Researcher: The target is the Defence against restriction A C-terminal domain-containing protein.

Target sequence: MKYKYYSLERPVMPGTYPKPKDNPAMLIHNFNSREYVPEIGRMACGYIEYDKPLENKDIDGYELMPAAFFS

Starting nanobody: QVQLQESGGGLVQAGGSLRLSCTYSGQIFDDTALGWFRQAPGKERETVATIRYLSGYIQYADAVKGRFTISRDNAKDTVYLEMNSLKPEDTAVYYCASARYLRRSRWEYNWGQGTQVTVSS

The two are predicted to dock like this:
Amino acid sequence: MKYKYYSLERPVMPGTYPKPKDNPAMLIHNFNSREYVPEIGRMACGYIEYDKPLENKDIDGYELMPAAFFS
Amino acid sequence: QVQLQESGGGLVQAGGSLRLSCTYSGQIFDDTALGWFRQAPGKERETVATIRYLSGYIQYADAVKGRFTISRDNAKDTVYLEMNSLKPEDTAVYYCASARYLRRSRWEYNWGQGTQVTVSS
Repeated sequence: MKYKYYSLERPVMPGTYPKPKDNPAMLIHNFNSREYVPEIGRMACGYIEYDKPLENKDIDGYELMPAAFFS
Repeated sequence: QVQLQESGGGLVQAGGSLRLSCTYSGQIFDDTALGWFRQAPGKERETVATIRYLSGYIQYADAVKGRFTISRDNAKDTVYLEMNSLKPEDTAVYYCASARYLRRSRWEYNWGQGTQVTVSS
């Protein structure tokens, strides 16, 4: 199960992504520069994937955007 | 403010097909997703299929991949959902909607009235 989040304003680097208990980051990919992403219809710097969904506070606090529609 | 009107719901036998239509109007931003959501009795609404207004990027729920196809006719401002190989578990009220991510996990949704799809065994 993959939960993908785009980082809208900055690259995904140590200190810029959440590390929830028992939900480690599974994949990190940064673009060479901020670019338009067709999947979300917005500019982003990269994305990060988790095995479980993030809580809203982590999404908000790290300025992430879900790639798919979650609540 | 986006206005949406659905049509095409009904009763169909398992294994059958149905085509839903949704006309939309109003101001639509480039990053808006248009598409279909469904809600079965006693369950929460779930995404079925969406298409990004500008990019045309399409997403499907896993449960419908290979069976449902979303498409758009820009000349008619209409989004379609072709549903094939229908199963009783596809029974739900299907909503056409627009969705736009704003900030802080907030989504701006506009909903149609919903159309019932019932799949009998």

Modeller: All structures and binding changes here are computed from modelled interfaces, not measured.

Researcher: Numbering sequentially along each chain, the nanobody's CDR2 residue Ser55 rests against target Tyr36 and Pro38 and hydrogen-bonds to the Pro38 backbone. Is Ser55Ile expected to keep, gain or lose binding?

Modeller: Likely to lose binding, so the starting design remains the running best. The mutant has no reliable pose. Isoleucine adds bulk and lacks a hydroxyl, which suggests this spot favors a small hydrogen-bonding side chain.

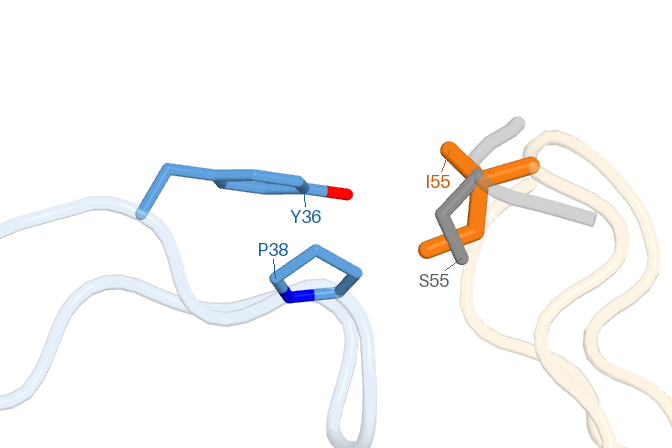
Ser55Ile beside target Tyr36 and Pro38, with the old side chain gray, the new one orange and target residues blue. Only one of the repeated predictions is pictured each time, with dashes for its possible hydrogen bonds; the text goes by what most predictions agree on, which may be fewer bonds.

Researcher: In CDR3, Arg104 lies against Asp60 in a target helix. Is Arg104Gly predicted to strengthen or weaken binding?

Modeller: Predicted to strengthen it, and this becomes the running best. Glycine only grazes target Asn56, Ile59 and Asp60, while binder Asp31 leaves target Gly41 and binder Ser105 eases off target Asn56. Contacts don't explain the gain. Perhaps glycine's size or flexibility lets the loop settle beside the helix.

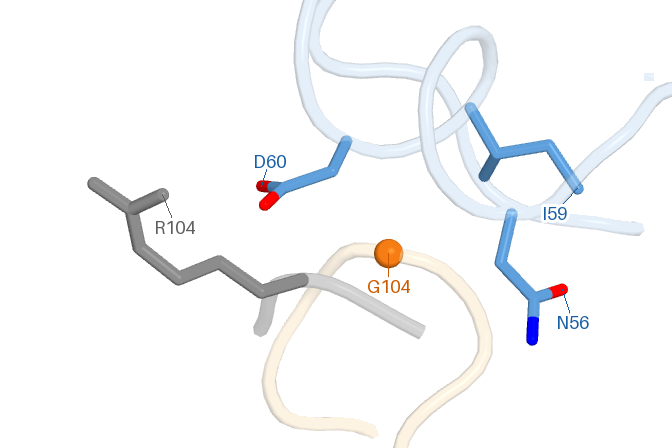
Arg104Gly with target Asn56, Ile59 and Asp60.

Researcher: Its neighbor Ser105 now just brushes target Asn56, Ile59 and Pro66. Does Ser105Lys improve predicted binding?

Modeller: No, a regression, so serine stays. Lysine meets target Asp60 without a salt bridge, binder Asp31 regains target Gly41, and binder Trp107 reaches target Pro66. Despite those contacts, a long, charged side chain may fit poorly here.

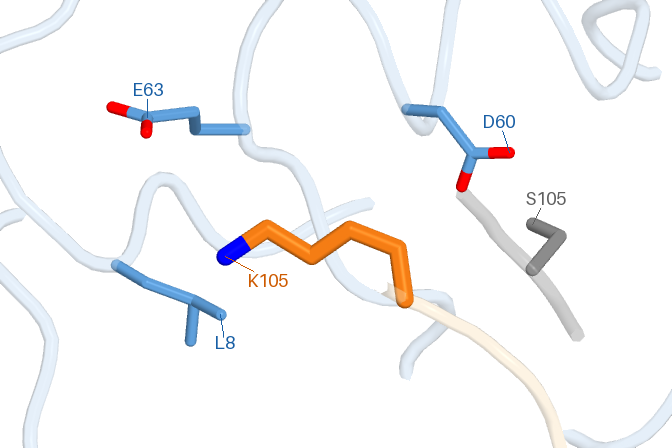
Ser105Lys near target Leu8, Asp60 and Glu63, with the old binder laid onto the new pose.

Researcher: Gln59 in CDR2 hydrogen-bonds to the backbone of target Ala67 and touches Ala68. Should Gln59Val be considered a downgrade from the running best?

Modeller: Yes, a predicted downgrade. Valine makes no lasting contact, and binder Thr47 loses target Phe69, although binder Asp31 picks up target Gly41. Valine probably lacks both the reach and the polar tip needed to engage this loop's backbone.

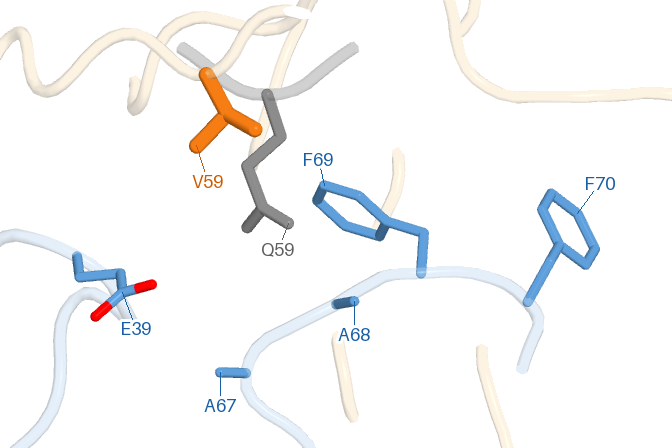
Gln59Val with target Ala67, Ala68, Phe69 and Phe70.

Researcher: Arg52, also in CDR2, hydrogen-bonds to the backbone of target Glu39 and Ile40 and leans on Ile40 and Phe69. Would ordering Arg52Thr give me a better binder?

Modeller: No, a binder predicted to be equivalent, so the running best stands. Threonine keeps only target Phe69. Binder Thr47 shifts from target Phe69 to Phe70, and binder Leu54 gains target Tyr36, while binder Gln59 and Ala99 lose target Ala68 and Phe69, respectively. Arginine's hydrogen bonds appear dispensable, perhaps because repacking offsets their loss.

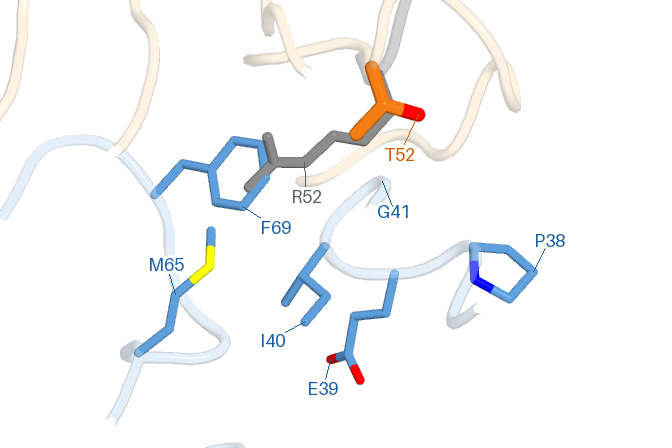
Arg52Thr with target Glu39, Ile40 and Phe69.

Researcher: Leu54 in CDR2 only skims target Tyr36. Evaluate Leu54Lys: better binder, worse binder, or equivalent?

Modeller: Equivalent in the prediction, and leucine stays. Lysine finds no steady partner. The position probably lies at the rim, where a charge can face water and little packing is lost.

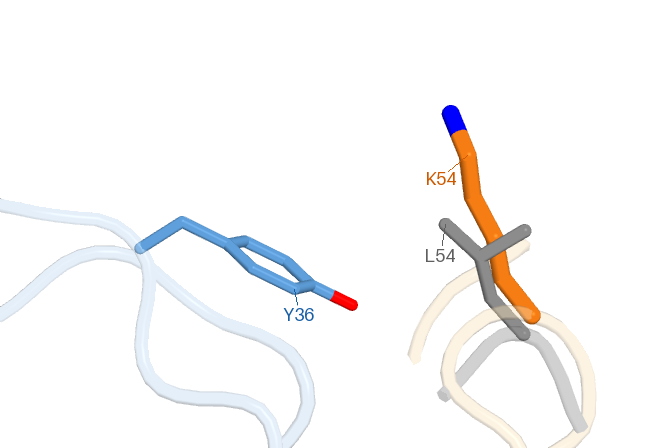
Leu54Lys beside target Tyr36.

Researcher: Tyr101 in CDR3 covers target Met65 and Pro66 and hydrogen-bonds to the Leu64 backbone, while its own backbone bonds to target Arg42. Is Tyr101Gly expected to keep, gain or lose binding?

Modeller: Likely to lose binding, so tyrosine stays. The mutant cannot be placed with confidence. Removing both ring and hydroxyl probably takes away an anchor on this target strand.

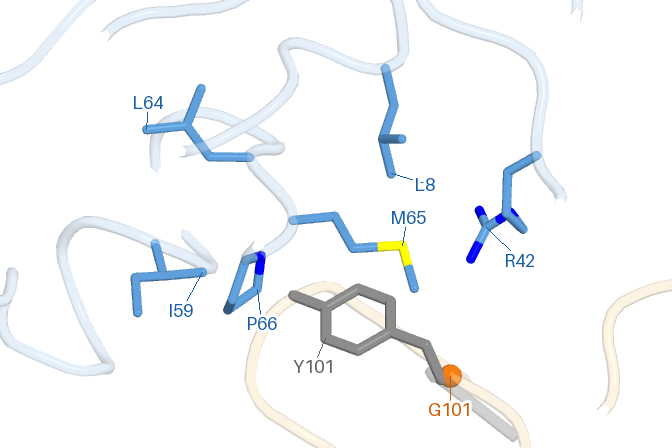
Tyr101Gly with target Arg42, Leu64, Met65 and Pro66.

Researcher: Binder Ser55 still contacts target Tyr36 and Pro38, with its hydrogen bond to the Pro38 backbone. Is Ser55Pro predicted to strengthen or weaken binding?

Modeller: Predicted to weaken it greatly, so it is dropped. No trustworthy pose emerges. Like isoleucine, proline cannot supply serine's hydrogen bond, and its ring may also distort the CDR2 turn.

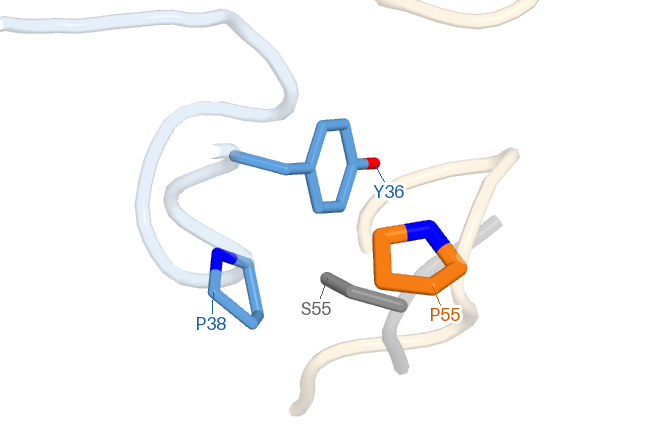
Ser55Pro beside target Tyr36 and Pro38.

Researcher: Trp107 in CDR3 sits against target Phe69. Does Trp107Ile improve predicted binding?

Modeller: No, it is neither better nor worse, and tryptophan stays. Isoleucine still meets target Phe69. Binder Asp31 gains target Gly41 and a salt bridge to Arg42, and binder Thr47 gains target Phe70. However, binder Thr50 loses target Phe69, and binder Tyr101 loses its bond to target Leu64. These shifts may cancel, with a smaller hydrophobic group sufficing here.

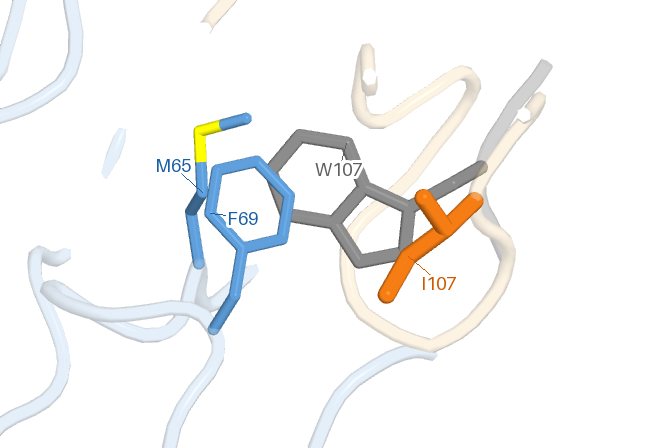
Trp107Ile with target Met65 and Phe69.

Researcher: Ala99 in CDR3 also touches target Phe69. Should Ala99Val be considered a downgrade?

Modeller: No, essentially a lateral move in the prediction, so alanine stays. Valine keeps that contact, and binder Trp107 gains target Met65. There seems to be room for extra hydrophobic bulk, but little reward.

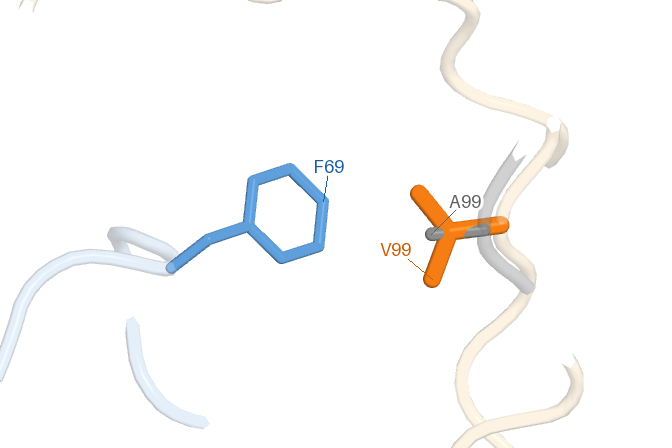
Ala99Val beside target Phe69.

Researcher: Binder Arg52 retains its hydrogen bonds to the backbone of target Glu39 and Ile40, and its packing with Ile40 and Phe69. Would ordering Arg52Met give me a better binder?

Modeller: No, the prediction is an equivalent one, leaving the running best unchanged. Methionine touches only target Phe69. Binder Thr47 gains target Phe70, while binder Thr50 and Gln59 lose target Phe69 and Ala68, respectively. Again, neither arginine's charge nor its hydrogen bonds seem essential.

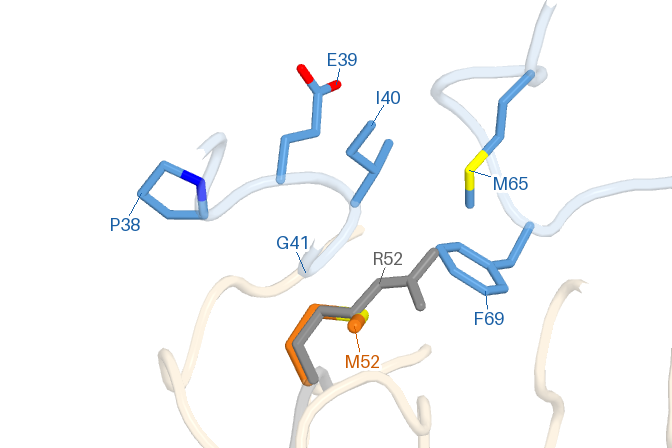
Arg52Met with target Glu39, Ile40 and Phe69.

Researcher: Binder Ser105 remains only loosely against target Asn56, Ile59 and Pro66. Evaluate Ser105Asn: better, worse, or equivalent?

Modeller: A far better binder by prediction, and the new running best. Asparagine hydrogen-bonds to target Asn56 and nestles against Pro66. Its short, neutral amide probably spans a gap that serine leaves open, without lysine's length and charge.

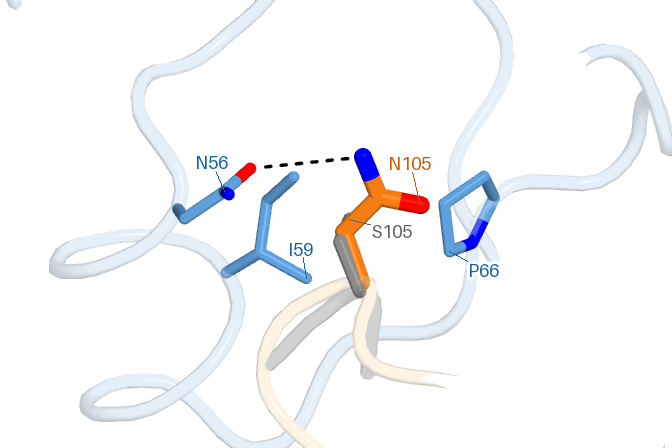
Ser105Asn with target Asn56, Ile59 and Pro66.

Researcher: In this design, binder Tyr101 hydrogen-bonds to the backbone of target Leu64 and lies over Met65 and Pro66. Is Tyr101Leu expected to keep, gain or lose binding?

Modeller: Likely to lose a great deal, so it is set aside. Its pose is uncertain. Together with the glycine mutant, this suggests that hydrophobic bulk alone cannot replace tyrosine, though it doesn't separate the ring's role from the hydroxyl's.

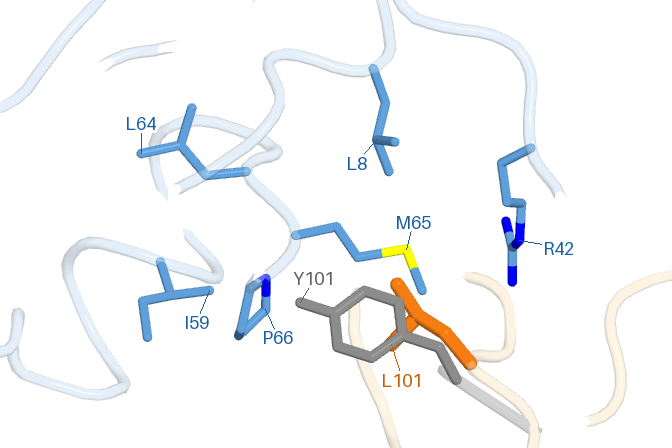
Tyr101Leu with target Leu64, Met65 and Pro66.

Researcher: Asp31 in CDR1 lies against target Arg42 and forms a salt bridge with it. Is Asp31Gln predicted to strengthen or weaken binding?

Modeller: Predicted to weaken it sharply, so aspartate stays. The mutant has no dependable placement. Glutamine is longer and neutral, so losing the charge pairing is a plausible cause, although that bridge appears in only some of the modelled designs.

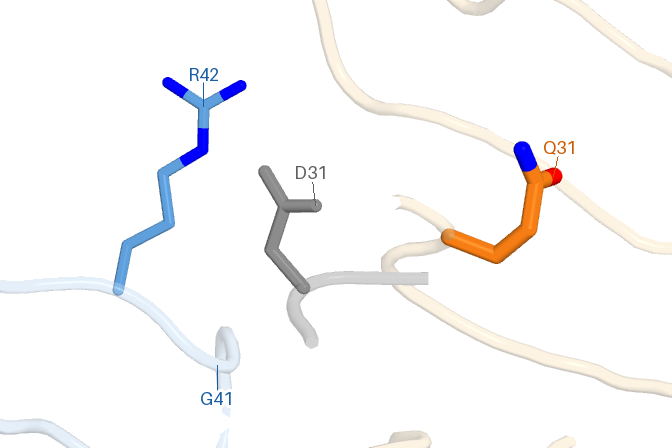
Asp31Gln near target Gly41 and Arg42, with the mutant laid onto the earlier design's pose.

Researcher: Binder Gly104 makes only glancing contact with target Asn56, Ile59 and Asp60. Does Gly104Ala improve predicted binding?

Modeller: No, a large regression, and glycine stays. Alanine presses on target Asp60, and binder Asn105 loses target Pro66. Even a methyl group may push the loop out of place, or the backbone may need a shape that only glycine adopts easily.

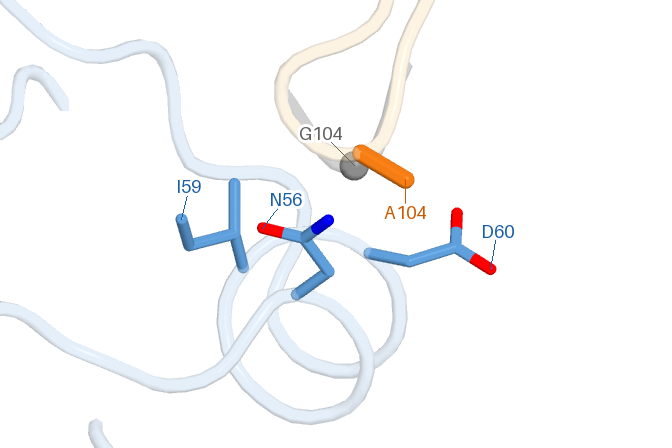
Gly104Ala with target Asn56, Ile59 and Asp60.

Researcher: Tyr57 in CDR2 lies along target Pro38 and Glu39. Should Tyr57Arg be considered a downgrade?

Modeller: Yes, a severe predicted downgrade, so tyrosine stays. No convincing pose is found. Arginine might seem a match for the glutamate, but aromatic rings stack well on proline, and that packing probably matters more.

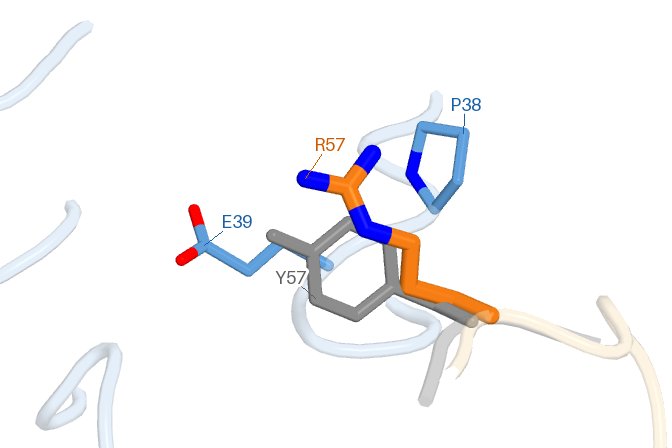
Tyr57Arg beside target Pro38 and Glu39.

Researcher: With Asn105 in place, binder Arg52 hydrogen-bonds to the backbone of target Glu39 and Ile40 and rests on Ile40. Would ordering Arg52Thr on this background give me a better binder?

Modeller: Yes, a better binder is predicted, and it becomes the running best. Threonine meets target Phe69, which binder Ala99 releases. Binder Leu54 gains target Tyr36, and binder Gln59 and Ala61 reach target Phe70. The shorter side chain may let these residues settle closer. The same replacement was neutral with Ser105, so its value seems to depend on the rest of the interface.

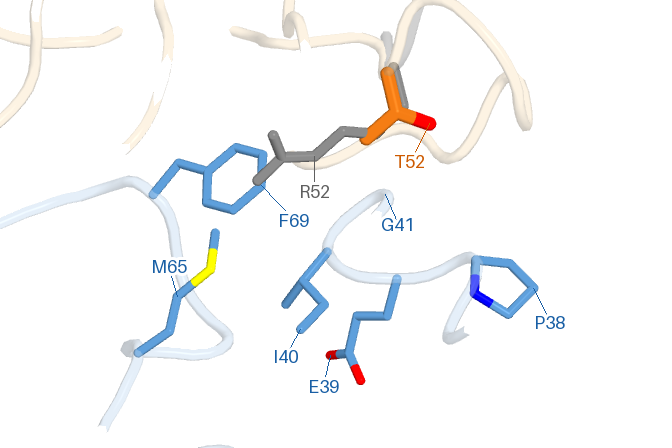
Arg52Thr with target Glu39, Ile40 and Phe69.

Researcher: Binder Ser55 keeps its contacts with target Tyr36 and Pro38, including the bond to the Pro38 backbone. Evaluate Ser55Phe: better, worse, or equivalent?

Modeller: A much worse binder by prediction, so serine stays. Phenylalanine touches target Tyr36 but gives up Pro38. Binder Thr47 gains a hydrogen bond to the target Phe69 backbone, but binder Gln59 loses its own, binder Thr52 leaves that residue, and binder Asn105 leaves target Pro66. Once more, a larger side chain without a hydroxyl seems to unseat the interface.

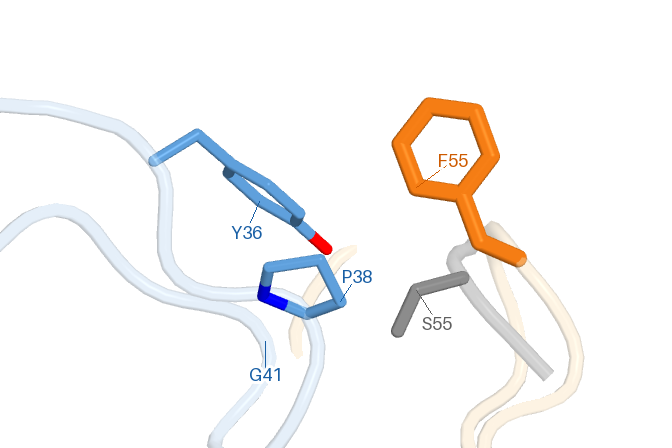
Ser55Phe with target Tyr36, Pro38 and Gly41.

Researcher: Binder Gly104 still only brushes target Asn56, Ile59 and Asp60. With Thr52 present, is Gly104Ala expected to keep, gain or lose binding?

Modeller: Likely to lose binding heavily, so glycine stays. Alanine again meets target Asp60, which binder Arg103 now loses, and binder Gln59 and Ala61 come off target Ala68 and Phe70, respectively. A penalty on both backgrounds supports the inference that this position needs glycine's size or flexibility.

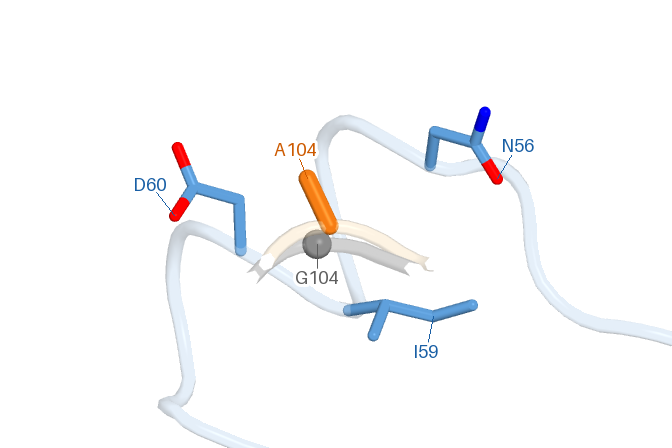
Gly104Ala with target Asn56, Ile59 and Asp60.

Researcher: Which design is best overall?

Modeller: The one carrying Arg104Gly, Ser105Asn and Arg52Thr. It is predicted to bind far better than the start, with a confidently modelled interface.

Final nanobody: QVQLQESGGGLVQAGGSLRLSCTYSGQIFDDTALGWFRQAPGKERETVATITYLSGYIQYADAVKGRFTISRDNAKDTVYLEMNSLKPEDTAVYYCASARYLRGNRWEYNWGQGTQVTVSS

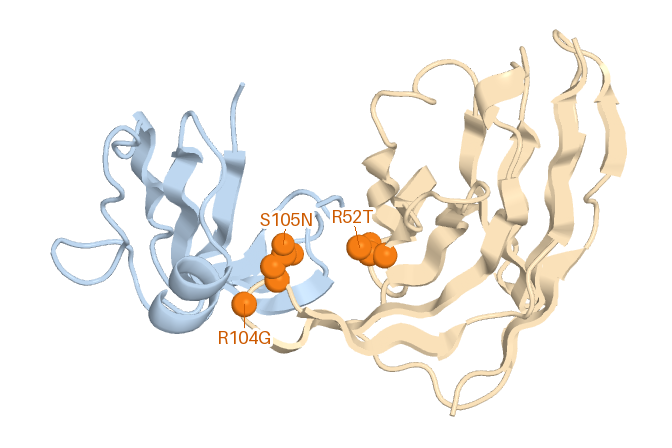
The final complex, with the target pale blue, the binder pale orange and side chains that differ from the start as orange spheres.

Researcher: What does this target want from a binder?

Modeller: The predictions favor tyrosine at binder position 101, covering target Leu8, Met65 and Pro66 and bonding to the Leu64 backbone. Beside the target helix, they favor glycine at 104 and a short amide at 105 that reaches target Asn56, with binder Arg103 pairing with target Asp60.

Around target Pro38, they favor binder Ser55 for its small size and hydroxyl, and Tyr57 for its ring. Binder Asp31 offers an acidic partner to target Arg42, and binder Gln59 bonds to the backbone of target Ala67 and Phe69. Small or hydrophobic binder residues surround target Phe69 and Phe70, with threonine favored at 52 once Asn105 is present. Binder positions 54, 99 and 107 tolerate the replacements tried.

The predictions argue against nonpolar bulk or proline at 55, even a methyl at 104, lysine at 105, and giving up Asp31, Gln59 or the tyrosines at 57 and 101.